Case study: a nanobody against a DUF3617 family protein from Sphingomonadales

The target is a DUF3617 family protein from Sphingomonadales, and the sequence shown may be only one domain of it.

Target sequence: MTHWIALPIALLALLAVPGHTQNPQPGAMPALATVEPGQWFLKSRTSASGNRSVCVQDVRALLQVVHGTAACNRFVIANSARETTVHYTCPGSGHGRTTIKVETARLIQIESQGIVKQEPFAVEFEARRTGECKVAARAALR

The binder is a nanobody, numbered here sequentially along the chain shown rather than by an antibody scheme.

Starting nanobody: DVQLQASGGGSVQAGGSLRLSCVASQNIYRFPVMGWYRQVPGSQRERVALIFEGITEYAGSVEGRFTISRDNAKNSIYLQMNNLKPEDSAVYYCRAVGRRDYWGQGTQVTVSS

Folding the sequences together gives this model.
């Protein structure tokens, strides 16, 4: 009985040490780790009407701007210190491939292509952090 | 820039088959979305089929009869068109979706009764 307790402790240590890091986790994206959360202005490279300002709480949301808050599965297909390319699939809502190139912690380039609701999309943004999110102030101003 | 060359059109009787081809001048892995569209005179170009990295979507009027496929090694997409109907008669255009839209010059499909 006592040697089994020692075995569970060793197994618990293995479970406590990253059980999901056998393969580096899909979605480990060192380029995005340098990007600051906050309020971001997305300047469309194709049309001024495509410009938008967004509150980014989790920088990974920038991978699926066209699909917004849809629940999507993400797969990293290229990864470096300053650039990542991700394929994502959103059941019932479509799919995309996004490349983010990080120029600074507050300046990135976003290229995304795919299908949303059976229609193709292709978007390019220069995204700049403009400050802290003002969600409470924005809600008060509505 | 990429150039797209569409071919494989022709005349066929209703119920027949045709296979369209679209060859790109550059490696198509840079275009995750490609597709086929068609246009009859006096109408807007309509979506026939899209392919996104092996995931396919079709217009309802062609689903079950048409199959889009992609061969990255040949820089090509294809449209297998089975059980053709007179209403399928159109100019068929391939498209590569990217920073700019790239279109083939079209290939005529004519289906007679």
């Amino acid at each position: 009985m006592t040697h089994w307790i020692a075995l569970p402790i060793a197994l618990l240590a293995l479970l406590a040490v990253p059980g999901h890091t056998q393969n580096p986790q899909p979605g480990a994206m060192p380029a995005l780790a340098t990007v600051e959360p906050g309020q971001w202005f997305l300047k469309s490279r194709t049309s001024a009407s495509g410009n938008r300002s967004v509150c980014v709480q989790d920088v990974r949301a920038l991978l699926q701007v066209v699909h917004g808050t849809a629940a999507c599965n993400r797969f990293v297909i290229a990864n470096s210190a300053r650039e990542t390319t991700v394929h994502y699939t959103c059941p019932g809502s479509g799919h995309g491939r996004t490349t983010i190139k990080v120029e600074t912690a507050r300046l990135i380039q976003i290229e995304s292509q795919g299908i949303v609701k059976q229609e193709p999309f292709a978007v390019e943004f220069e995204a700049r952090r403009t400050g802290e999110c003002k969600v409470a102030a924005r809600a008060a101003l509505r | 820039d990429v150039q797209l060359q569409a071919s494989g059109g022709g005349s066929v009787q209703a119920g027949g088959s045709l296979r369209l081809s679209c060859v790109a001048s550059q490696n198509i892995y840079r275009f995750p979305v490609m597709g086929w569209y068609r246009q009859v005179p006096g109408s807007q170009r309509e979506r026939v089929a899209l392919i996104f990295e092996g995931i396919t979507e079709y217009a309802g009027s062609v689903e079950g009869r048409f199959t889009i496929s992609r061969d990255n090694a040949k820089n090509s997409i294809y449209l297998q068109m089975n059980n053709l109907k007179p209403e399928d008669s159109a100019v068929y255009y391939c498209r590569a979706v990217g920073r700019r839209d790239y279109w083939g010059q079209g290939t005529q499909v004519t289906v007679s009764s």

Nothing here was measured: the structures and the effects on binding are all computational predictions.

The first candidate carries E57V, near the end of CDR2. In the starting nanobody, which serves as the first reference, Glu57 lies against Ile115 and Gln118 of the target. The mutation is predicted to be helpful, and the candidate becomes the new reference. Val57 rests on the same target residues, Ile115 and Gln118, so the list of contacts does not itself explain the gain. A likely factor is polarity: a nonpolar side chain suits the surface of Ile115 better than a charged one does.

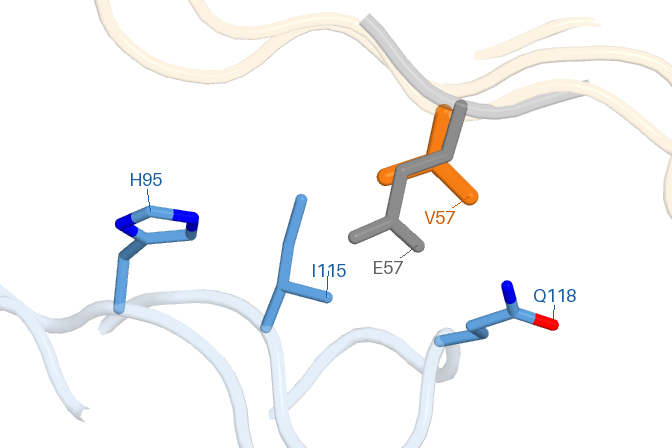
E57V in CDR2, with the old side chain in gray, the new one in orange and the target's His95, Ile115 and Gln118 in blue. Throughout, dashed lines are the polar contacts of just the one model drawn; the text goes by what most predictions agree on, which may be fewer bonds.

The next candidate adds F31R, in CDR1. Phe31 makes no lasting contact with the target in the reference. The change is predicted to stabilize the complex, and Arg31 is carried forward. The new side chain finds no partner of its own and sits near the target's Arg97, which has the same charge. The visible improvement is next door, at the binder's Arg30, which now forms a backbone hydrogen bond to Arg97, a hydrogen bond to Thr99 and a salt bridge with Glu111. In exchange, Pro32 loses its contacts with Arg97 and Gln113, and Phe52 loses its contact with His87. The benefit therefore probably comes through Arg30 rather than from Arg31 directly.

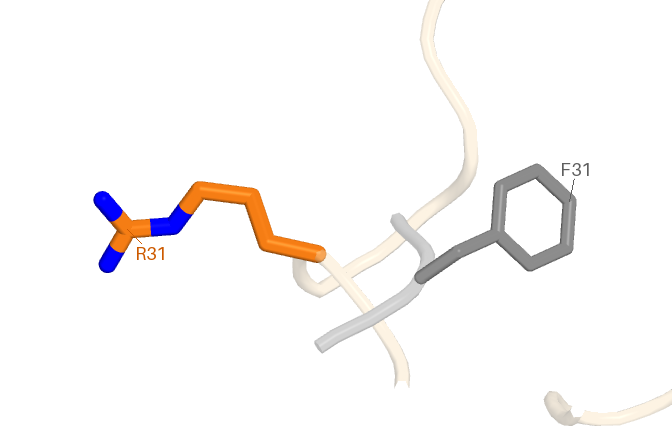
F31R in CDR1, where no target residue is close enough to be drawn.

R95Q changes the start of CDR3. In the reference, Arg95 makes only marginal contact with the target's Pro120. The mutation is predicted to be strongly harmful, and the reference stays as it was. Gln95 has no lasting contact with the target, but so little was there to lose that the contacts do not account for the size of the drop. The cause remains open.

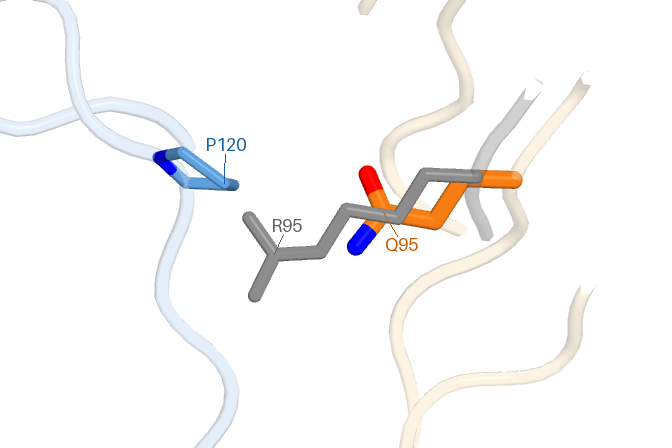
R95Q in CDR3, shown with the target's Pro120.

V33I is a small enlargement within CDR1. Val33 nestles against Gly114, Ile115 and Pro120 of the target. The modelled interaction becomes much weaker, and valine is retained. Ile33 still meets Gly114 and Pro120 but no longer Ile115. Nearby, Phe52 also loses Ile115, and Glu53 loses its hydrogen bond to His87. Both side chains are nonpolar, so size is the likelier problem: the space here seems to have little room for a larger group.

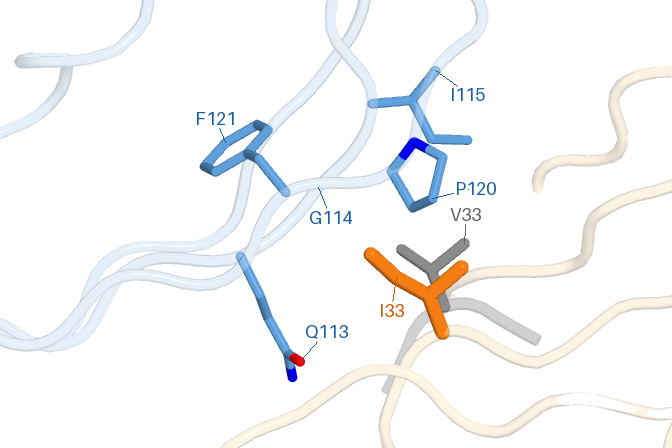
V33I in CDR1, shown with the target's Gln113, Gly114, Ile115, Pro120 and Phe121.

I55G removes a whole side chain from CDR2. Ile55 sits against the target's His95. The candidate is predicted to bind far less well than the reference, which is kept. Gly55 has no lasting contact with the target. Phe52 moves onto His95, but Arg30 loses its backbone hydrogen bonds to Arg97 and Gln113 and its hydrogen bond to Thr99. The simplest inference is that glycine, having no side chain, cannot replace the nonpolar surface that isoleucine offers.

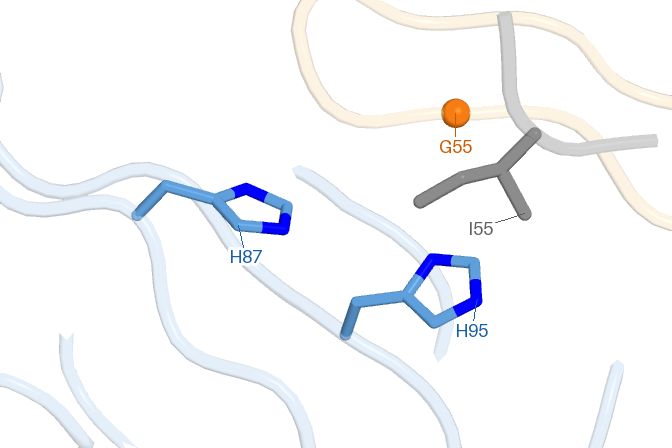
I55G in CDR2, shown with the target's His87 and His95.

V57L returns to the position changed first, exchanging one nonpolar side chain for a larger one. Val57 covers Ile115 and Gln118 in the reference. The mutation is predicted to be harmless, neither helping nor hurting appreciably, and it is not carried forward. Leu57 stays on Gln118 but leaves Ile115. Phe52 exchanges Ile115 for His95, and Arg30 loses its backbone hydrogen bond to Gln113. These shifts may roughly offset one another, with the nonpolar character of the position preserved.

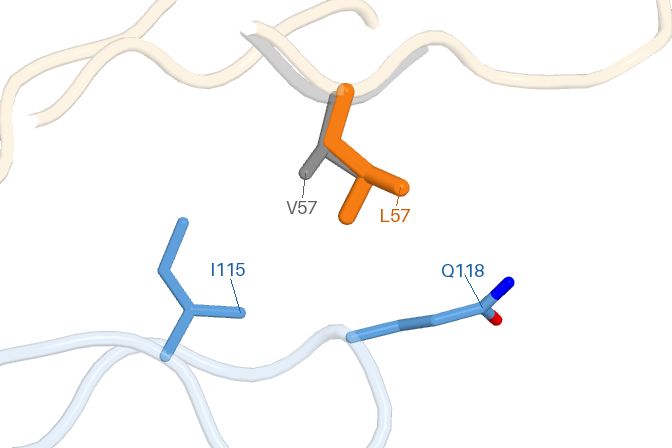
V57L in CDR2, shown with the target's Ile115 and Gln118.

E53R reverses a charge in CDR2. Glu53 hydrogen-bonds to the target's His87, and it lies against Arg97 and forms a salt bridge with it. The mutation is predicted to destabilize the complex severely, so glutamate remains. Arg53 only grazes Ile77 and His87. Arg30 loses its bonds to Arg97, Thr99 and Glu111, while Pro32 gains contact with Gln113 and Phe52 with His87 and His95. Charge offers a plain explanation: a positive side chain cannot form the salt bridge with Arg97 and would be repelled by it.

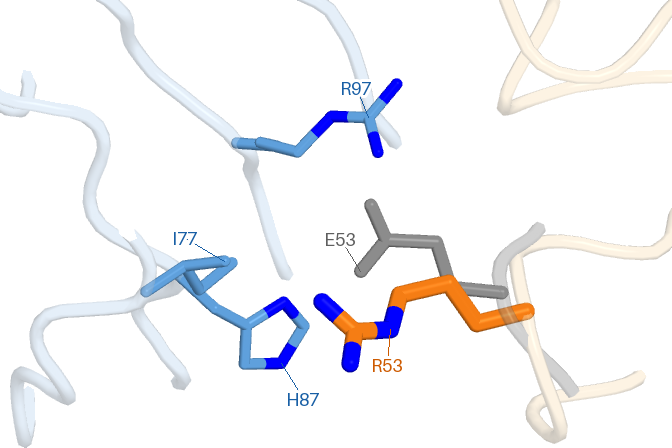
E53R in CDR2, shown with the target's Ile77, His87 and Arg97.

V57D puts a short acidic side chain where Val57 touches Ile115 and Gln118. The modelled interaction is essentially unchanged, and the reference keeps its valine. Asp57 has only slight contact with Gln118 and none listed with Ile115. The binder's Arg47 loses its hydrogen bonds to the backbone and side chain of Gln118, and Arg30 loses its backbone bond to Gln113, while Phe52 gains contact with His95. Aspartate may be tolerated because it is short enough not to press its charge against Ile115.

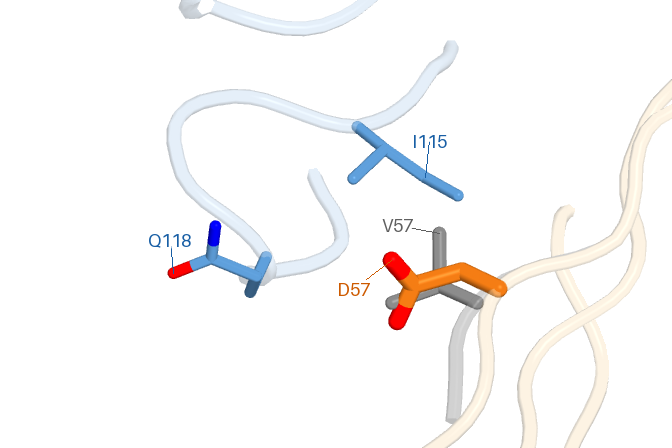
V57D in CDR2, shown with the target's Ile115 and Gln118.

R30Y/L50F joins a CDR1 mutation to one at the beginning of CDR2. Arg30 makes backbone hydrogen bonds to Arg97 and Gln113, a hydrogen bond to Thr99 and a salt bridge with Glu111, despite lying near the like-charged Arg97. Leu50 rests on Ile115 and Glu119. Together the mutations are predicted to be strongly harmful, and neither is adopted. Tyr30 keeps only the backbone hydrogen bond to Arg97, and Phe50 moves to Pro120. Tyrosine has no positive charge with which to answer Glu111, a probable part of the loss, but this candidate cannot divide the blame between the two mutations.

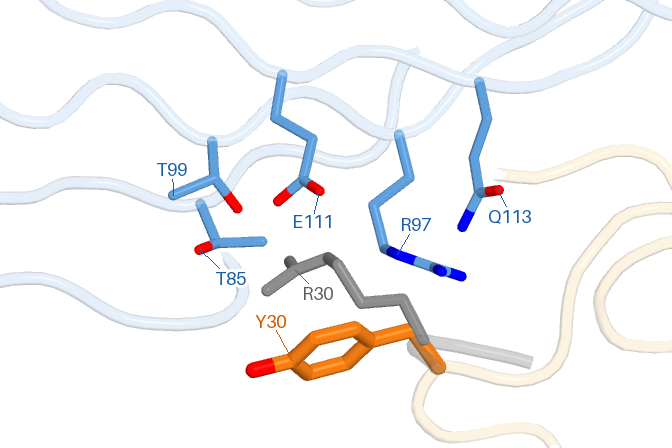
R30Y in CDR1, from the candidate R30Y/L50F, shown with the target's Thr85, Arg97, Thr99, Glu111 and Gln113.

L50F/V57L pairs the same change at position 50 with the leucine already seen at position 57. In the reference, Leu50 contacts Ile115 and Glu119, and Val57 contacts Ile115 and Gln118. This pair, too, is predicted to weaken binding greatly, and the reference stands. Phe50 again sits on Pro120 instead, while Leu57 covers both Ile115 and Gln118. Phe52 exchanges Ile115 for His95, Glu53 loses its hydrogen bond to His87, and Arg30 loses its backbone bond to Gln113. Since V57L alone is predicted to be harmless, suspicion falls on L50F, whose bulky aromatic ring may not fit where leucine does, though a combined effect is possible.

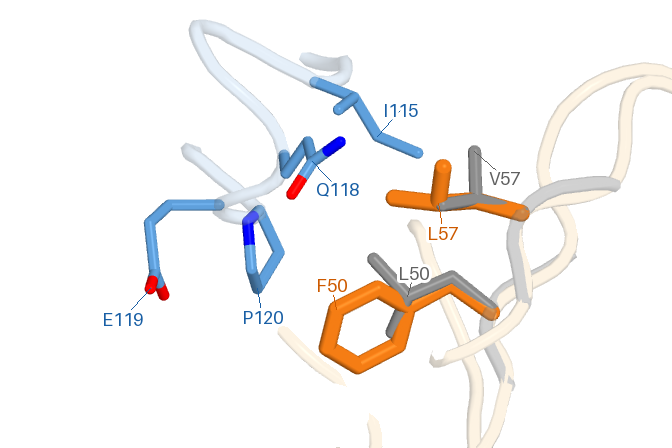
L50F/V57L in CDR2, shown with the target's Ile115, Gln118, Glu119 and Pro120.

E53K/R99G alters charged residues in CDR2 and CDR3. Glu53 has its hydrogen bond to His87 and its salt bridge with Arg97; Arg99 lies against the target's Glu124 and forms a salt bridge with it. The combination is predicted to be strongly harmful and is not carried forward. The binder shifts its position on the target. Lys53 now pairs with Glu111, Gly99 hardly reaches Thr46 and Ser47, and Arg30 loses its bonds to Arg97, Thr99 and Glu111. Val33 gains contact with Ala122, and Arg95 a salt bridge with Glu119. Losing the charge pairs with Arg97 and Glu124 is a reasonable explanation, but the share due to each mutation is unknown.

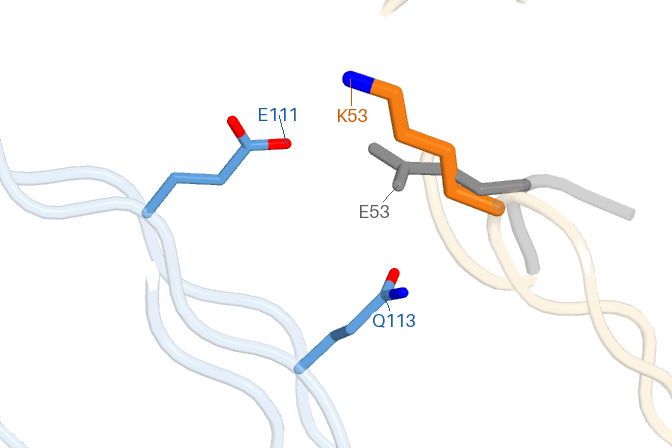
E53K in CDR2, from the candidate E53K/R99G, with the old binder laid onto the new pose and the target's Glu111 and Gln113 shown.

L50T makes position 50 smaller and more polar. Leu50 lies on Ile115 and Glu119 in the reference. The mutation is predicted to be strongly harmful, and leucine stays. Thr50 has only a faint contact with Ile115. Arg47 loses a salt bridge with Glu119, Arg30 its backbone bond to Gln113, and Phe52 its contact with Ile115, though Phe52 gains His95. Threonine probably offers too little nonpolar surface to cover Ile115.

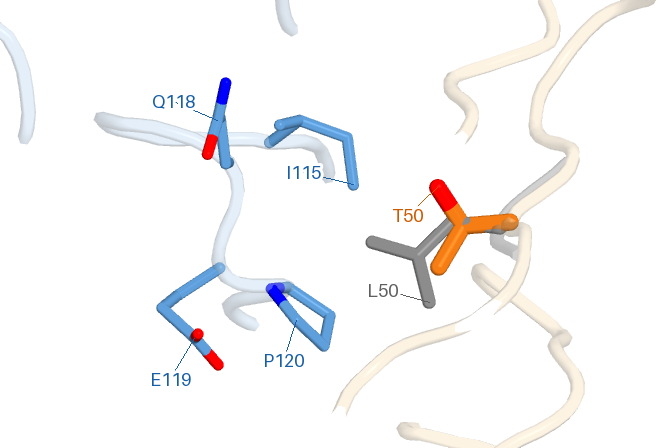
L50T in CDR2, shown with the target's Ile115, Gln118, Glu119 and Pro120.

F52H/E53D changes neighbouring CDR2 residues together. Phe52 spreads over Gly96, Arg97, Gln113, Gly114 and Ile115, while Glu53 hydrogen-bonds to His87 and holds its salt bridge with Arg97. The pair is predicted to be helpful, and both mutations enter the reference. His52 now lies against His95 and Gln113 and hydrogen-bonds to both. Asp53 keeps the salt bridge with Arg97 but not the bond to His87, and Arg30 loses its hydrogen bond to Thr99. Histidine can hydrogen-bond where phenylalanine's side chain cannot, which suits these polar neighbours, and aspartate preserves the negative charge. How much each mutation contributes is not resolved.

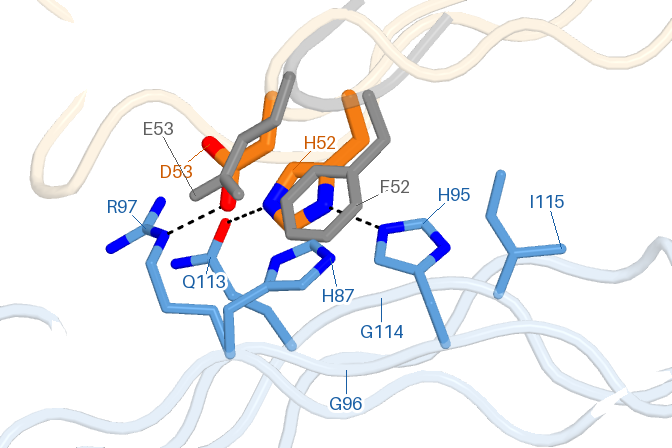
F52H/E53D in CDR2, shown with the target's His87, His95, Gly96, Arg97, Gln113, Gly114 and Ile115.

Y29N, in CDR1, replaces an aromatic residue with a small polar one. Tyr29 has a backbone hydrogen bond to Arg97 in the starting nanobody, but in the present reference it makes only glancing contact with Glu111. The mutation is predicted to be harmless, with no clear gain, and tyrosine remains. Asn29 has no lasting contact with the target. His52 gains Gly114 and Asp53 a hydrogen bond to His87, while Val33 loses Ile115. The small effect fits a side chain that had little contact to give up.

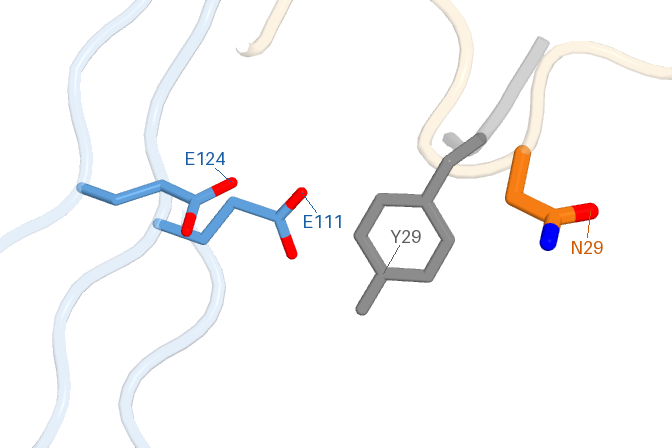
Y29N in CDR1, shown with the target's Glu111 and Glu124.

V57E restores the glutamate of the starting nanobody, now among the newer mutations. Val57 covers Ile115 and Gln118. The modelled interaction gets plainly weaker, and valine is kept. Glu57 stays against Ile115 but leaves Gln118. His52 loses its hydrogen bond to Gln113 and gains contact with Gly114, while Arg31 comes to lie against Arg97. As with the first candidate, a charge held against nonpolar Ile115 is the likely weakness.

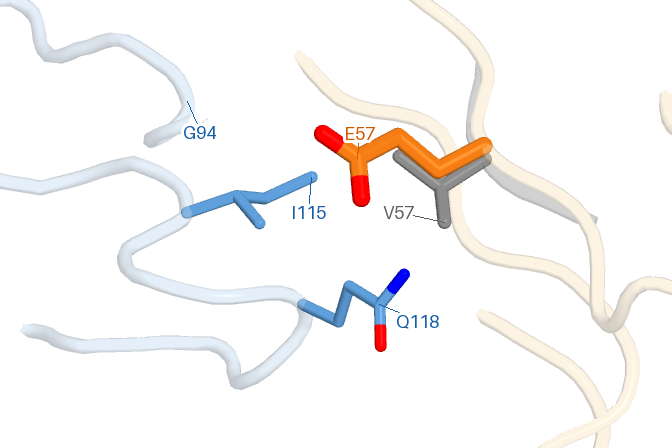
V57E in CDR2, shown with the target's Gly94, Ile115 and Gln118.

The best design overall is therefore the reference that carries F31R, F52H, E53D and E57V. It is predicted to bind far better than the starting nanobody, and its modelled interface is a confident one.

Final nanobody: DVQLQASGGGSVQAGGSLRLSCVASQNIYRRPVMGWYRQVPGSQRERVALIHDGITVYAGSVEGRFTISRDNAKNSIYLQMNNLKPEDSAVYYCRAVGRRDYWGQGTQVTVSS

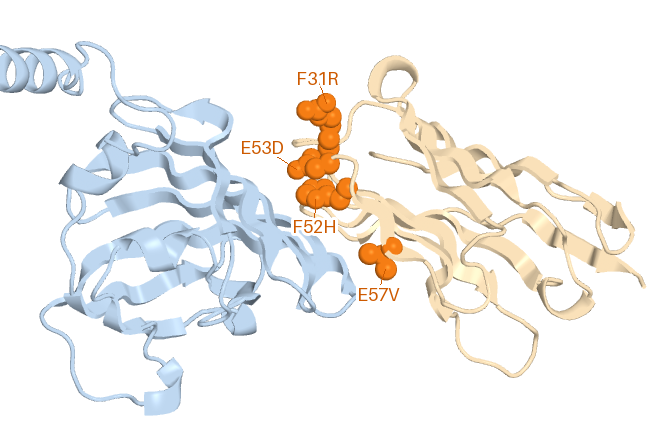
The whole final complex, with the target in pale blue, the binder in pale orange and the side chains that differ from the start as orange spheres.

What this target wants from a binder, as far as the predictions show, is a nonpolar centre flanked by well-matched charges. The centre forms around the target's Ile115, Gly114 and Pro120. There the predictions favor valine at position 33, where the larger isoleucine fares badly, and leucine at position 50, where threonine is poor and phenylalanine is poor in both combinations tried. Isoleucine at position 55 supplies nonpolar contact with His95 that glycine cannot. Position 57 is more forgiving: valine is favored over glutamate, while leucine and aspartate are about as good as valine.

Around this centre, charge matters most. Position 53 calls for an acidic side chain to pair with the target's Arg97; arginine is strongly disfavored, and lysine appears only in a poor combination. Arginine at position 30 suits Glu111, and arginine at position 99 suits Glu124, although each was replaced only alongside another mutation. Histidine at position 52 is a promising partner for His95 and Gln113, but its benefit has not been separated from that of aspartate at position 53. Arginine at position 31 is favored without a direct contact to explain it, and arginine at position 95 is best left alone for reasons the contacts do not reveal. Position 29 tolerates asparagine. Above all, the predictions advise against placing a positive charge at position 53 beside Arg97, pressing glutamate against Ile115, or changing the size of the snug residues at positions 33 and 50.